Tuning a minibinder against a CopZ zinc binding domain

The target is a CopZ zinc binding domain-containing protein from Kiritimatiellales: MKTEPFKICTTCSKHWETLEDFLADPELELSGYQVYFEDLKGGLFYFTHLHENCFTTLAIPVKAFTGLSNRPMLASRSDKPVCCPDLCVRKNELDPCPVECECIWVREIMQIIRDRKIQA

The starting design is a 71-residue minibinder: QPPRYRFSEALYREVEKVLKTGDPTEADLPRRKGMSRDLHLRAAMVVGDVIRRGGSIEEVRRRLRELEAAQ

Co-folded model of the target and the binder:
């Protein structure tokens, strides 16, 4: 049985064999997040492949990145917390959330991904 | 003023093929000439969301036409 690469760009055929290869590529930018409150692991992260003559937006499930965090990963958000700033419904909002809620672990994963890009 | 971007029937045909897979990782969206980065990202999110939810090509058409109208 052959293992599949982590992601292949459908436009330029760039292969990222592992999650670490993907995270290390400076031409990938986390651009968006589509939440699905009923199934947080099934939400989608959107990356822009900033490679010359590419600029494809890549959709990847949150599930593919869960290995980056040790925080408990609740399956859903059933209740909106008091003082929720509604960052998760703003699809291009990528900043940290100040409120601890059932979906904070996803927001934390976003910061881990972004921190890798800042260091690159 | 340059004309507003319009999504092509070729795009809709490609999206319809991807919808049949039911796999949001197949929802990658190339940026087309004349498409702003913001429009491109919003369109990609529509496609990914509809695939994720098992929606139809008609839903994609409706939502992308709303994006065209909002330019």
């Amino acid at each position: 049985m052959k293992t599949e690469p982590f992601k292949i760009c459908t436009t330029c055929s760039k292969h990222w064999e592992t999650l670490e290869d993907f995270l290390a590529d400076p031409e990938l930018e986390l651009s968006g997040y589509q939440v699905y409150f009923e199934d947080l692991k099934g939400g989608l992260f959107y990356f822009t492949h900033l490679h010359e003559n590419c600029f494809t937006t890549l959709a990847i499930p949150v599930k593919a990145f869960t290995g980056l965090s040790n925080r408990p990963m609740l399956a859903s958000r059933s209740d909106k917390p008091v003082c929720c700033p509604d960052l998760c419904v703003r699809k291009n909002e990528l900043d940290p959330c100040p409120v601890e809620c059932e979906c904070i672990w996803v927001r934390e994963i976003m910061q881990i991904i972004r921190d890798r890009k800042i260091q690159a | 003023q340059p004309p507003r971007y319009r999504f092509s029937e070729a795009l809709y045909r490609e999206v319809e093929k991807v919808l049949k897979t039911g796999d949001p990782t197949e929802a990658d969206l190339p940026r087309r000439k004349g498409m702003s980065r913001d429009l491109h990202l919003r369109a990609a999110m529509v496609v990914g969301d509809v695939i994720r939810r098992g929606g139809s090509i008609e839903e994609v058409r409706r939502r992308l036409r709303e994006l065209e109208a909002a330019q």

The site is a patch of target strands and neighbouring loops. The binder's short strand pairs with the target at Thr57, and the loop before it reaches the target's Lys7, Leu44 and Pro61. The binder's second helix lies across the target's Ser31, Gly32 and Tyr46.

Nothing here is measured in a lab: structures and outcomes alike are computed. Each round swaps residues in the best binder so far, the incumbent, and compares the result with it.

We begin in the binder's strand, with Leu29 to Ile. In silico, it performs about the same as the starting design, which stays the incumbent. Either residue pairs with the target's Thr57 through a backbone hydrogen bond, so the shape of the side chain may matter little. Nearby, the binder's Arg31 gains a backbone bond with the target's Phe55, while its Asp28 loses a bond to the target's Ala59.

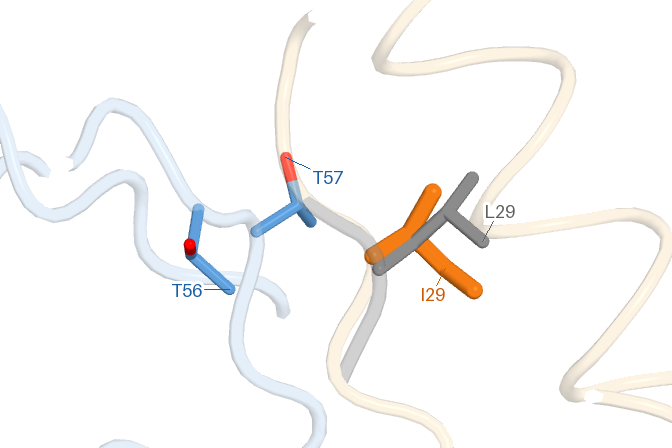
Leu29 to Ile beside the target's Thr56 and Thr57, with the old side chain gray, the new one orange and target residues blue. Here and below, any dashes link polar atoms that lie close in one sampled model; a bond that most other predictions lack is treated as absent in the text.

Round two swaps His40 to Gln in the second helix. This is predicted to boost binding, and it becomes the incumbent. Histidine rests against the target's Thr56 and Thr57 and hydrogen bonds to the latter. Glutamine keeps that bond and adds one to the backbone of the target's Phe55. Its flexible amide, both donor and acceptor, seems well suited to this polar strand edge. The binder's Ala44 also picks up a backbone bond to the target's Tyr46.

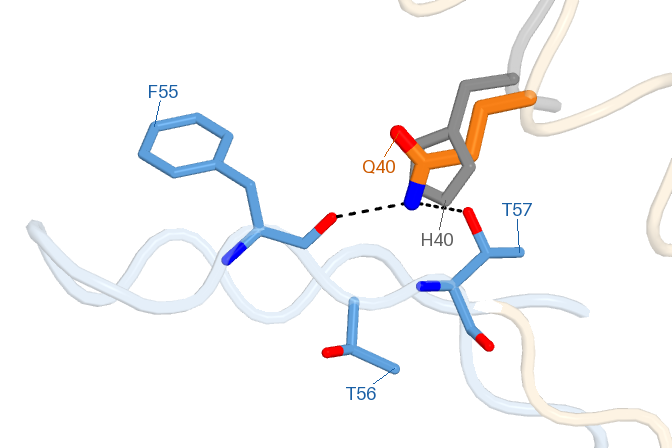
His40 to Gln, with the target's Phe55, Thr56 and Thr57.

Next comes Arg31 to Lys, in the loop after the strand. Predicted binding is essentially unchanged, and we keep arginine. Both side chains are long and positive, and both lie against the target's Phe55.

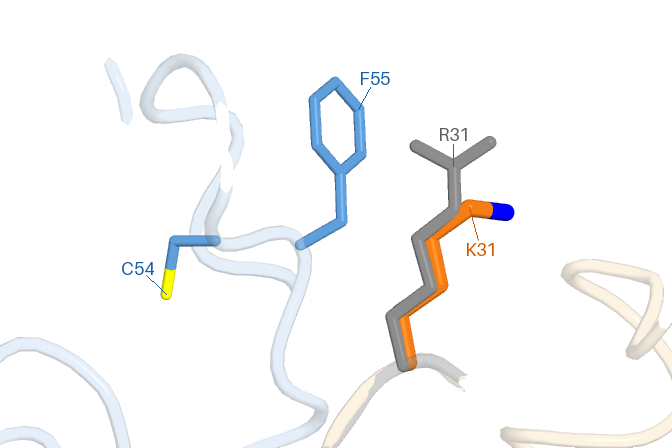
Arg31 to Lys near the target's Cys54 and Phe55.

Round four combines Thr25 to Ile, Asp28 to Trp and Asp49 to Tyr. The variant underperforms badly in silico and is dropped. In the incumbent, Thr25 bonds through its backbone to the target's Lys7, Asp28 forms a salt bridge with that lysine and bonds to the target's Thr10 and Ala59, and Asp49 only grazes the target's Gln34 and Tyr46. The variant cannot be placed reliably, so its contacts are unknown. Crowding by tryptophan is plausible, but we cannot single out one swap.

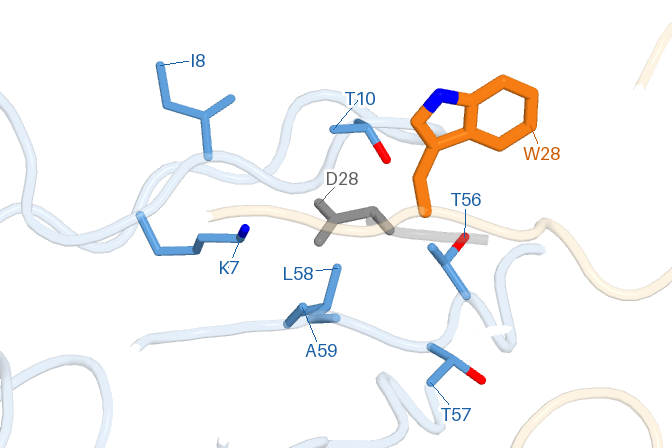
Asp28 to Trp, with the variant laid onto the earlier pose beside the target's Lys7, Ile8, Thr10 and Thr56 to Ala59.

Now we change the loop before the strand, with Thr25 to Ser and Ala27 to Val. The pair makes a better predicted binder, and both are carried forward. Serine keeps the backbone bond to the target's Lys7 but lets go of its Pro61. Valine settles against the target's Ala59, which alanine only brushes. The helix adjusts too: Met45 gains contact and a backbone bond with the target's Gln34, while Ala44 loses its bond to the target's Tyr46. Better hydrophobic filling by valine is a reasonable guess, though the swaps are not separated.

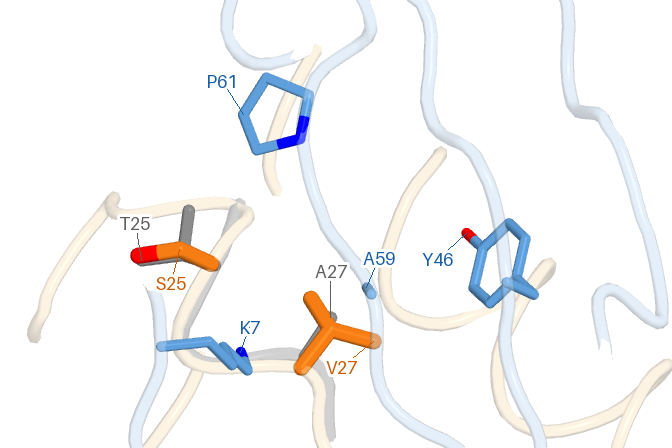
Thr25 to Ser and Ala27 to Val, with the target's Lys7, Tyr46, Ala59 and Pro61.

Round six tries Asp38 to Tyr in the second helix. It comes out level in silico, so aspartate stays. Old and new side chains alike only skim the target's Asn92, suggesting that the ring has little to grip here.

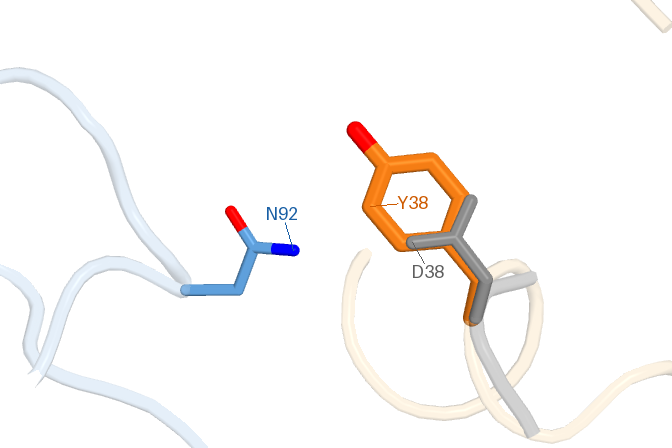
Asp38 to Tyr near the target's Asn92.

Further along that helix, we swap Ala44 to Asp. This is predicted to diminish binding sharply, and it is discarded. Aspartate sits against the target's Tyr46 and Thr57, just as alanine does. The neighbours are the same, so the likely cause is chemistry: a carboxylate in this snug spot must shed water without gaining a salt bridge.

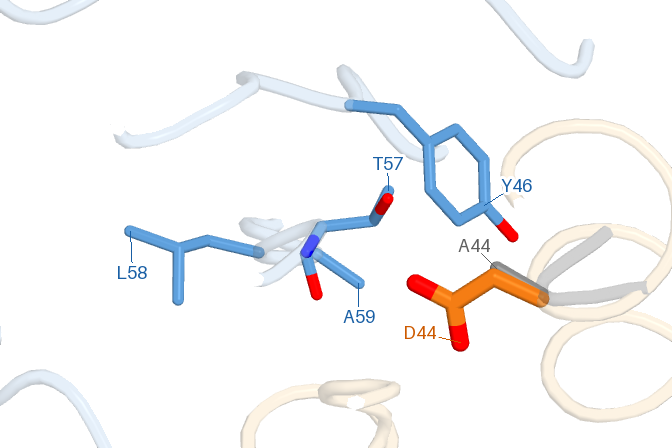
Ala44 to Asp among the target's Tyr46, Thr57, Leu58 and Ala59.

Round eight brings Pro24 to Thr, Ser25 to Leu and Asp28 to Trp. The result is a poorer predicted binder, and the incumbent holds. Position 24 gives up the target's Leu44, and position 25 loses its backbone bond to the target's Lys7. Tryptophan finds no lasting contact to replace aspartate's salt bridge and hydrogen bonds, and the binder's Met45 loses the target's Gln34. The loop and the start of the strand appear to pull away. Trp28 has now featured in two setbacks, though never alone.

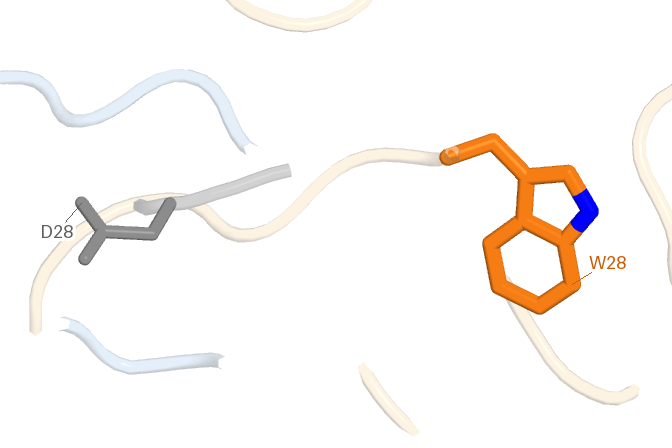
Asp28 to Trp, with the old binder laid onto the new pose and no target residue near enough to draw.

Round nine returns to Arg31 to Lys, on the present incumbent. Again predicted binding hardly moves, and arginine remains. Lysine simply takes over the contact with the target's Phe55.

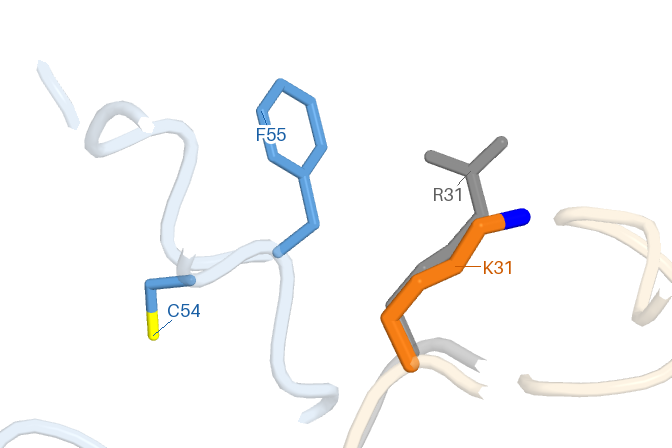
Arg31 to Lys, with the target's Cys54 and Phe55.

At the same position, we try Arg31 to Glu. This underperforms in silico and is set aside. Glutamate still touches the target's Phe55, so the contacts do not explain the drop. Since arginine and lysine are interchangeable, we might infer a preference for positive charge or longer reach beside the aromatic ring.

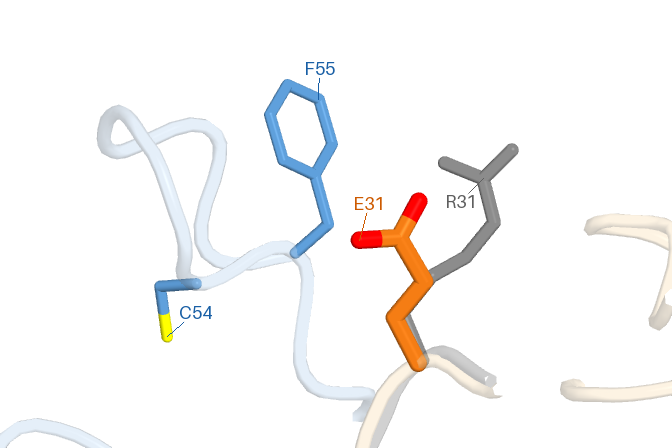
Arg31 to Glu beside the target's Cys54 and Phe55.

Round eleven swaps Glu26 to Arg in the loop before the strand. The prediction is a draw, and glutamate stays. It has only a glancing contact with the target's Thr10, and arginine has no persistent partner, so this position probably faces mostly solvent. The binder's Asp28 loses its hydrogen bond to that threonine at no evident cost.

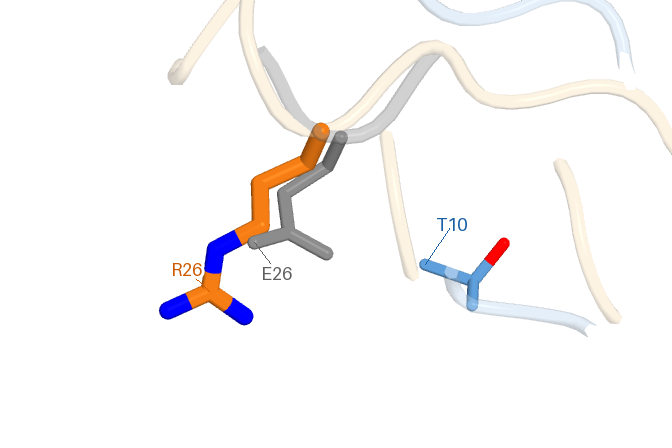
Glu26 to Arg near the target's Thr10.

Back in the helix, we make Gln40 to Leu. It is a far poorer predicted binder, so we keep glutamine. Leucine still leans on the target's Thr57, but it cannot hydrogen bond to that residue or to the backbone of the target's Phe55. Taken with histidine, this suggests that position 40 is valued for satisfying polar groups, which hydrophobic bulk cannot do.

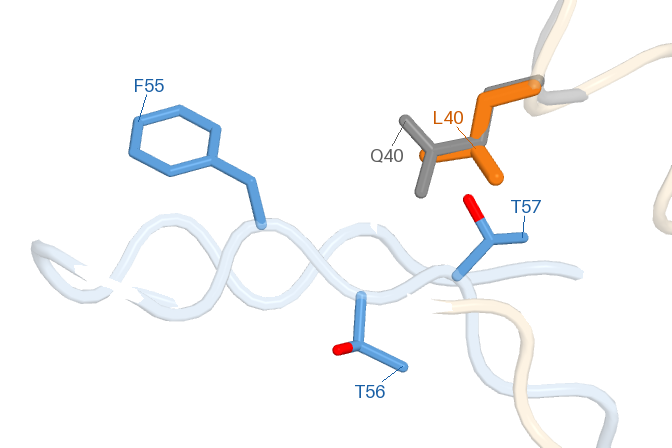
Gln40 to Leu against the target's Phe55, Thr56 and Thr57.

Round thirteen is Gly48 to Ala, also in the second helix. It outperforms the incumbent in silico and takes its place. Both residues make only faint contact with the target's Gln34, Leu44 and Tyr46. Elsewhere, Val27 gains the target's Tyr46, but Pro24 loses the target's Leu44, Ser25 its bond to the target's Lys7, and Ala44 its contact with the target's Thr57. These shifts offer no clear explanation. Alanine favors helices more than glycine does, so a steadier helix is one possibility.

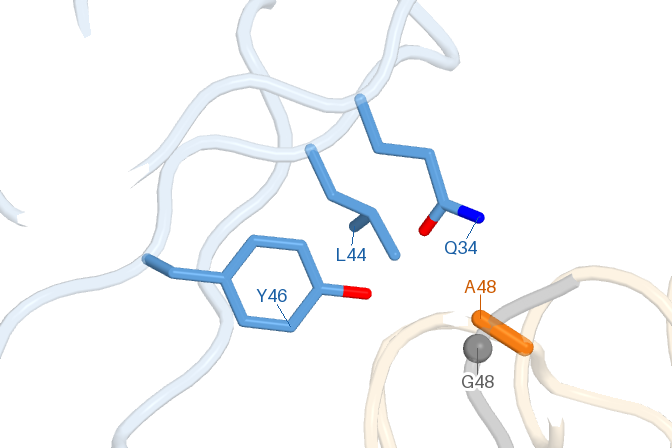
Gly48 to Ala, with the target's Gln34, Leu44 and Tyr46.

Then comes Val27 to Pro. This swap is predicted to diminish binding, and valine is retained. Valine nestles against the target's Tyr46, whereas proline only brushes its Ala59. The binder's Ser25 also loses the target's Pro61, a contact it had regained. New contacts from Glu26 to the target's Ala59 and from Arg52 to its Asp39 evidently do not compensate. Proline restricts the backbone and lacks an amide hydrogen, which may be awkward just before a paired strand.

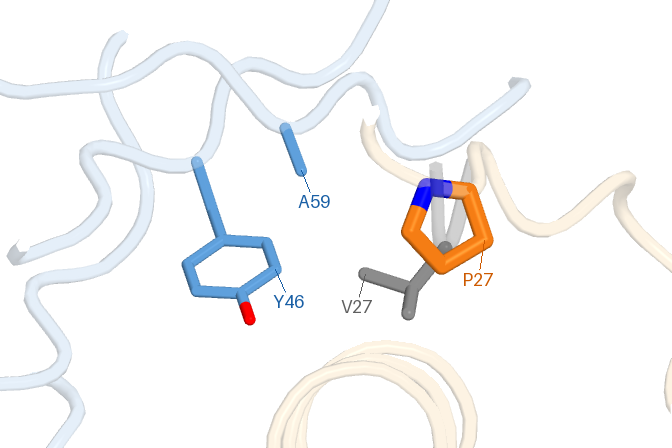
Val27 to Pro beside the target's Tyr46 and Ala59.

Round fifteen joins Leu11 to Asp, Ser25 to Thr and Arg31 to Lys. Together they underperform in silico, and none is kept. The contacts say little: position 25 still meets the target's Pro61, position 31 still meets its Phe55, and position 11, in the first helix, stays off the interface. Replacing leucine with a charge could unsettle the binder's own fold, but that swap is not tested alone.

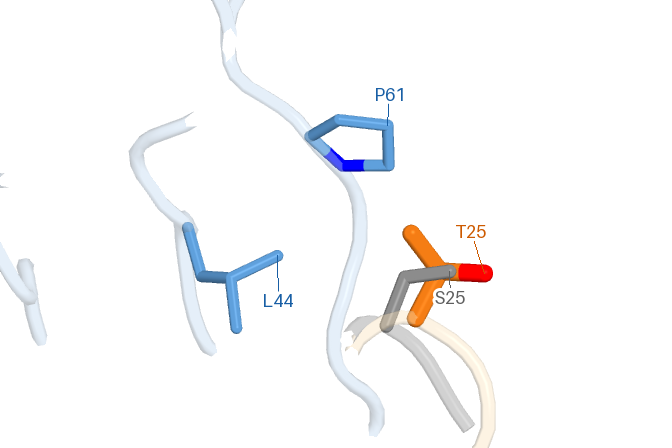
Ser25 to Thr, with the target's Leu44 and Pro61.

Round sixteen combines Asp28 to Ala, Leu29 to Ile and Arg31 to Lys. This gives a better predicted binder, and all three enter the incumbent. Alanine surrenders the salt bridge to the target's Lys7 and the bonds to its Thr10 and Ala59, leaving only light contact. Ile29 keeps the pairing with the target's Thr57, and Lys31 adds a backbone bond with its Phe55. Pro24 and Ser25 regain the target's Leu44 and Lys7 respectively, and Leu41 reaches its Asn92, though Val27 leaves its Tyr46.

Ile29 and Lys31 each made no difference alone in earlier designs, but Ala28 is never isolated, so the credit belongs to the set. Perhaps a small residue lets the strand seat more comfortably. In this combination, at least, the salt bridge is dispensable.

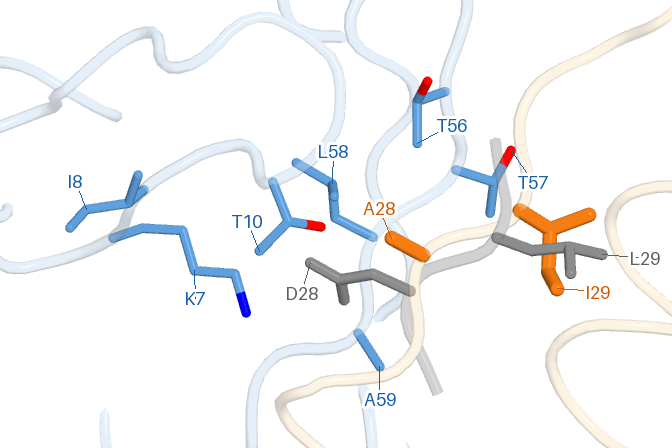
Asp28 to Ala and Leu29 to Ile, with the target's Lys7, Ile8, Thr10 and Thr56 to Ala59.

We now try Ser25 to Thr by itself. It matches the incumbent in silico, and serine stays. Threonine preserves the backbone bond to the target's Lys7 and the contact with its Pro61, although the binder's Pro24 slips off the target's Leu44. This makes threonine a less likely cause of round fifteen's decline.

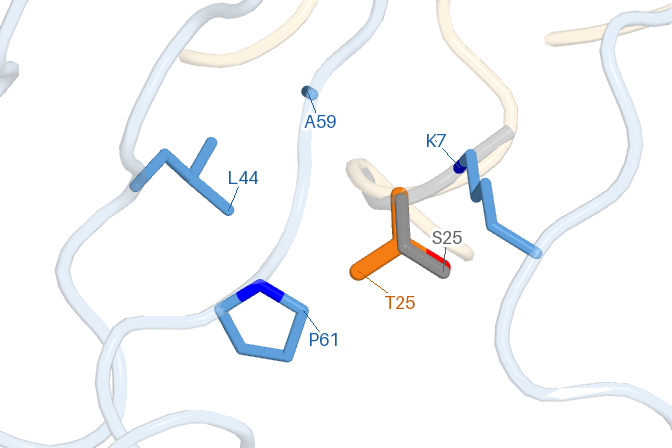
Ser25 to Thr among the target's Lys7, Leu44, Ala59 and Pro61.

Round eighteen swaps Ser25 to Ala. Predicted binding again holds steady, leaving the incumbent in place. Alanine keeps the same contacts with the target's Lys7 and Pro61. The hydroxyl appears unnecessary, as we would expect when the hydrogen bond comes from the backbone.

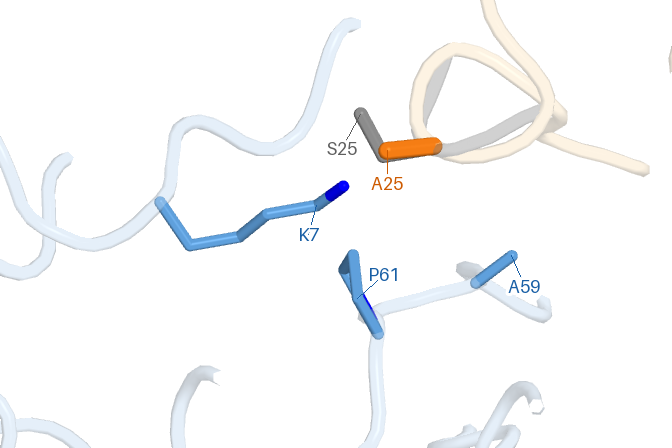
Ser25 to Ala, with the target's Lys7, Ala59 and Pro61.

The best design overall is the one from round sixteen: QPPRYRFSEALYREVEKVLKTGDPSEVAIPKRKGMSRDLQLRAAMVVADVIRRGGSIEEVRRRLRELEAAQ

It carries Ser25, Val27, Ala28, Ile29, Lys31, Gln40 and Ala48. It is a far better predicted binder than the starting design, and its interface is modelled with confidence.

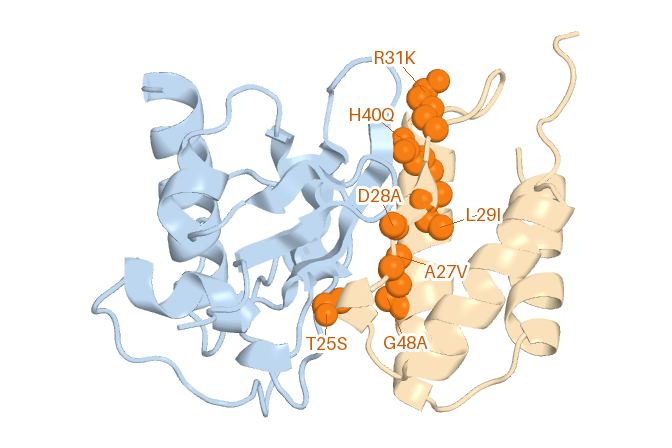
The final complex, with the target pale blue, the binder pale orange and side chains that differ from the start as orange spheres.

So what does this target want? The predictions favor backbone pairing along its strand edge, with the binder's Val27, Ile29 and Lys31 bonded to the target's Ala59, Thr57 and Phe55 respectively. They favor valine over proline at binder position 27, leucine or isoleucine at 29, and lysine or arginine over glutamate at 31. Serine, threonine and alanine all serve at 25, whose backbone holds the target's Lys7. Alanine is accommodated at 28, while both variants with tryptophan there fare poorly.

On the binder's helix, the predictions favor glutamine at 40, bonding to the target's Phe55 and Thr57, a small uncharged residue at 44 against its Tyr46, and alanine over glycine at 48. The binder's hydrophobic Leu41 and Met45 cover the target's Gly32 and Tyr46, its Arg37 forms a salt bridge with the target's Glu29, and its Arg52 rests on the target's Tyr36, though none of these is varied. Binder positions 26 and 38 look tolerant. The single swaps most clearly to avoid, by these predictions, are leucine in place of the hydrogen-bonding amide at 40 and a negative charge at 44.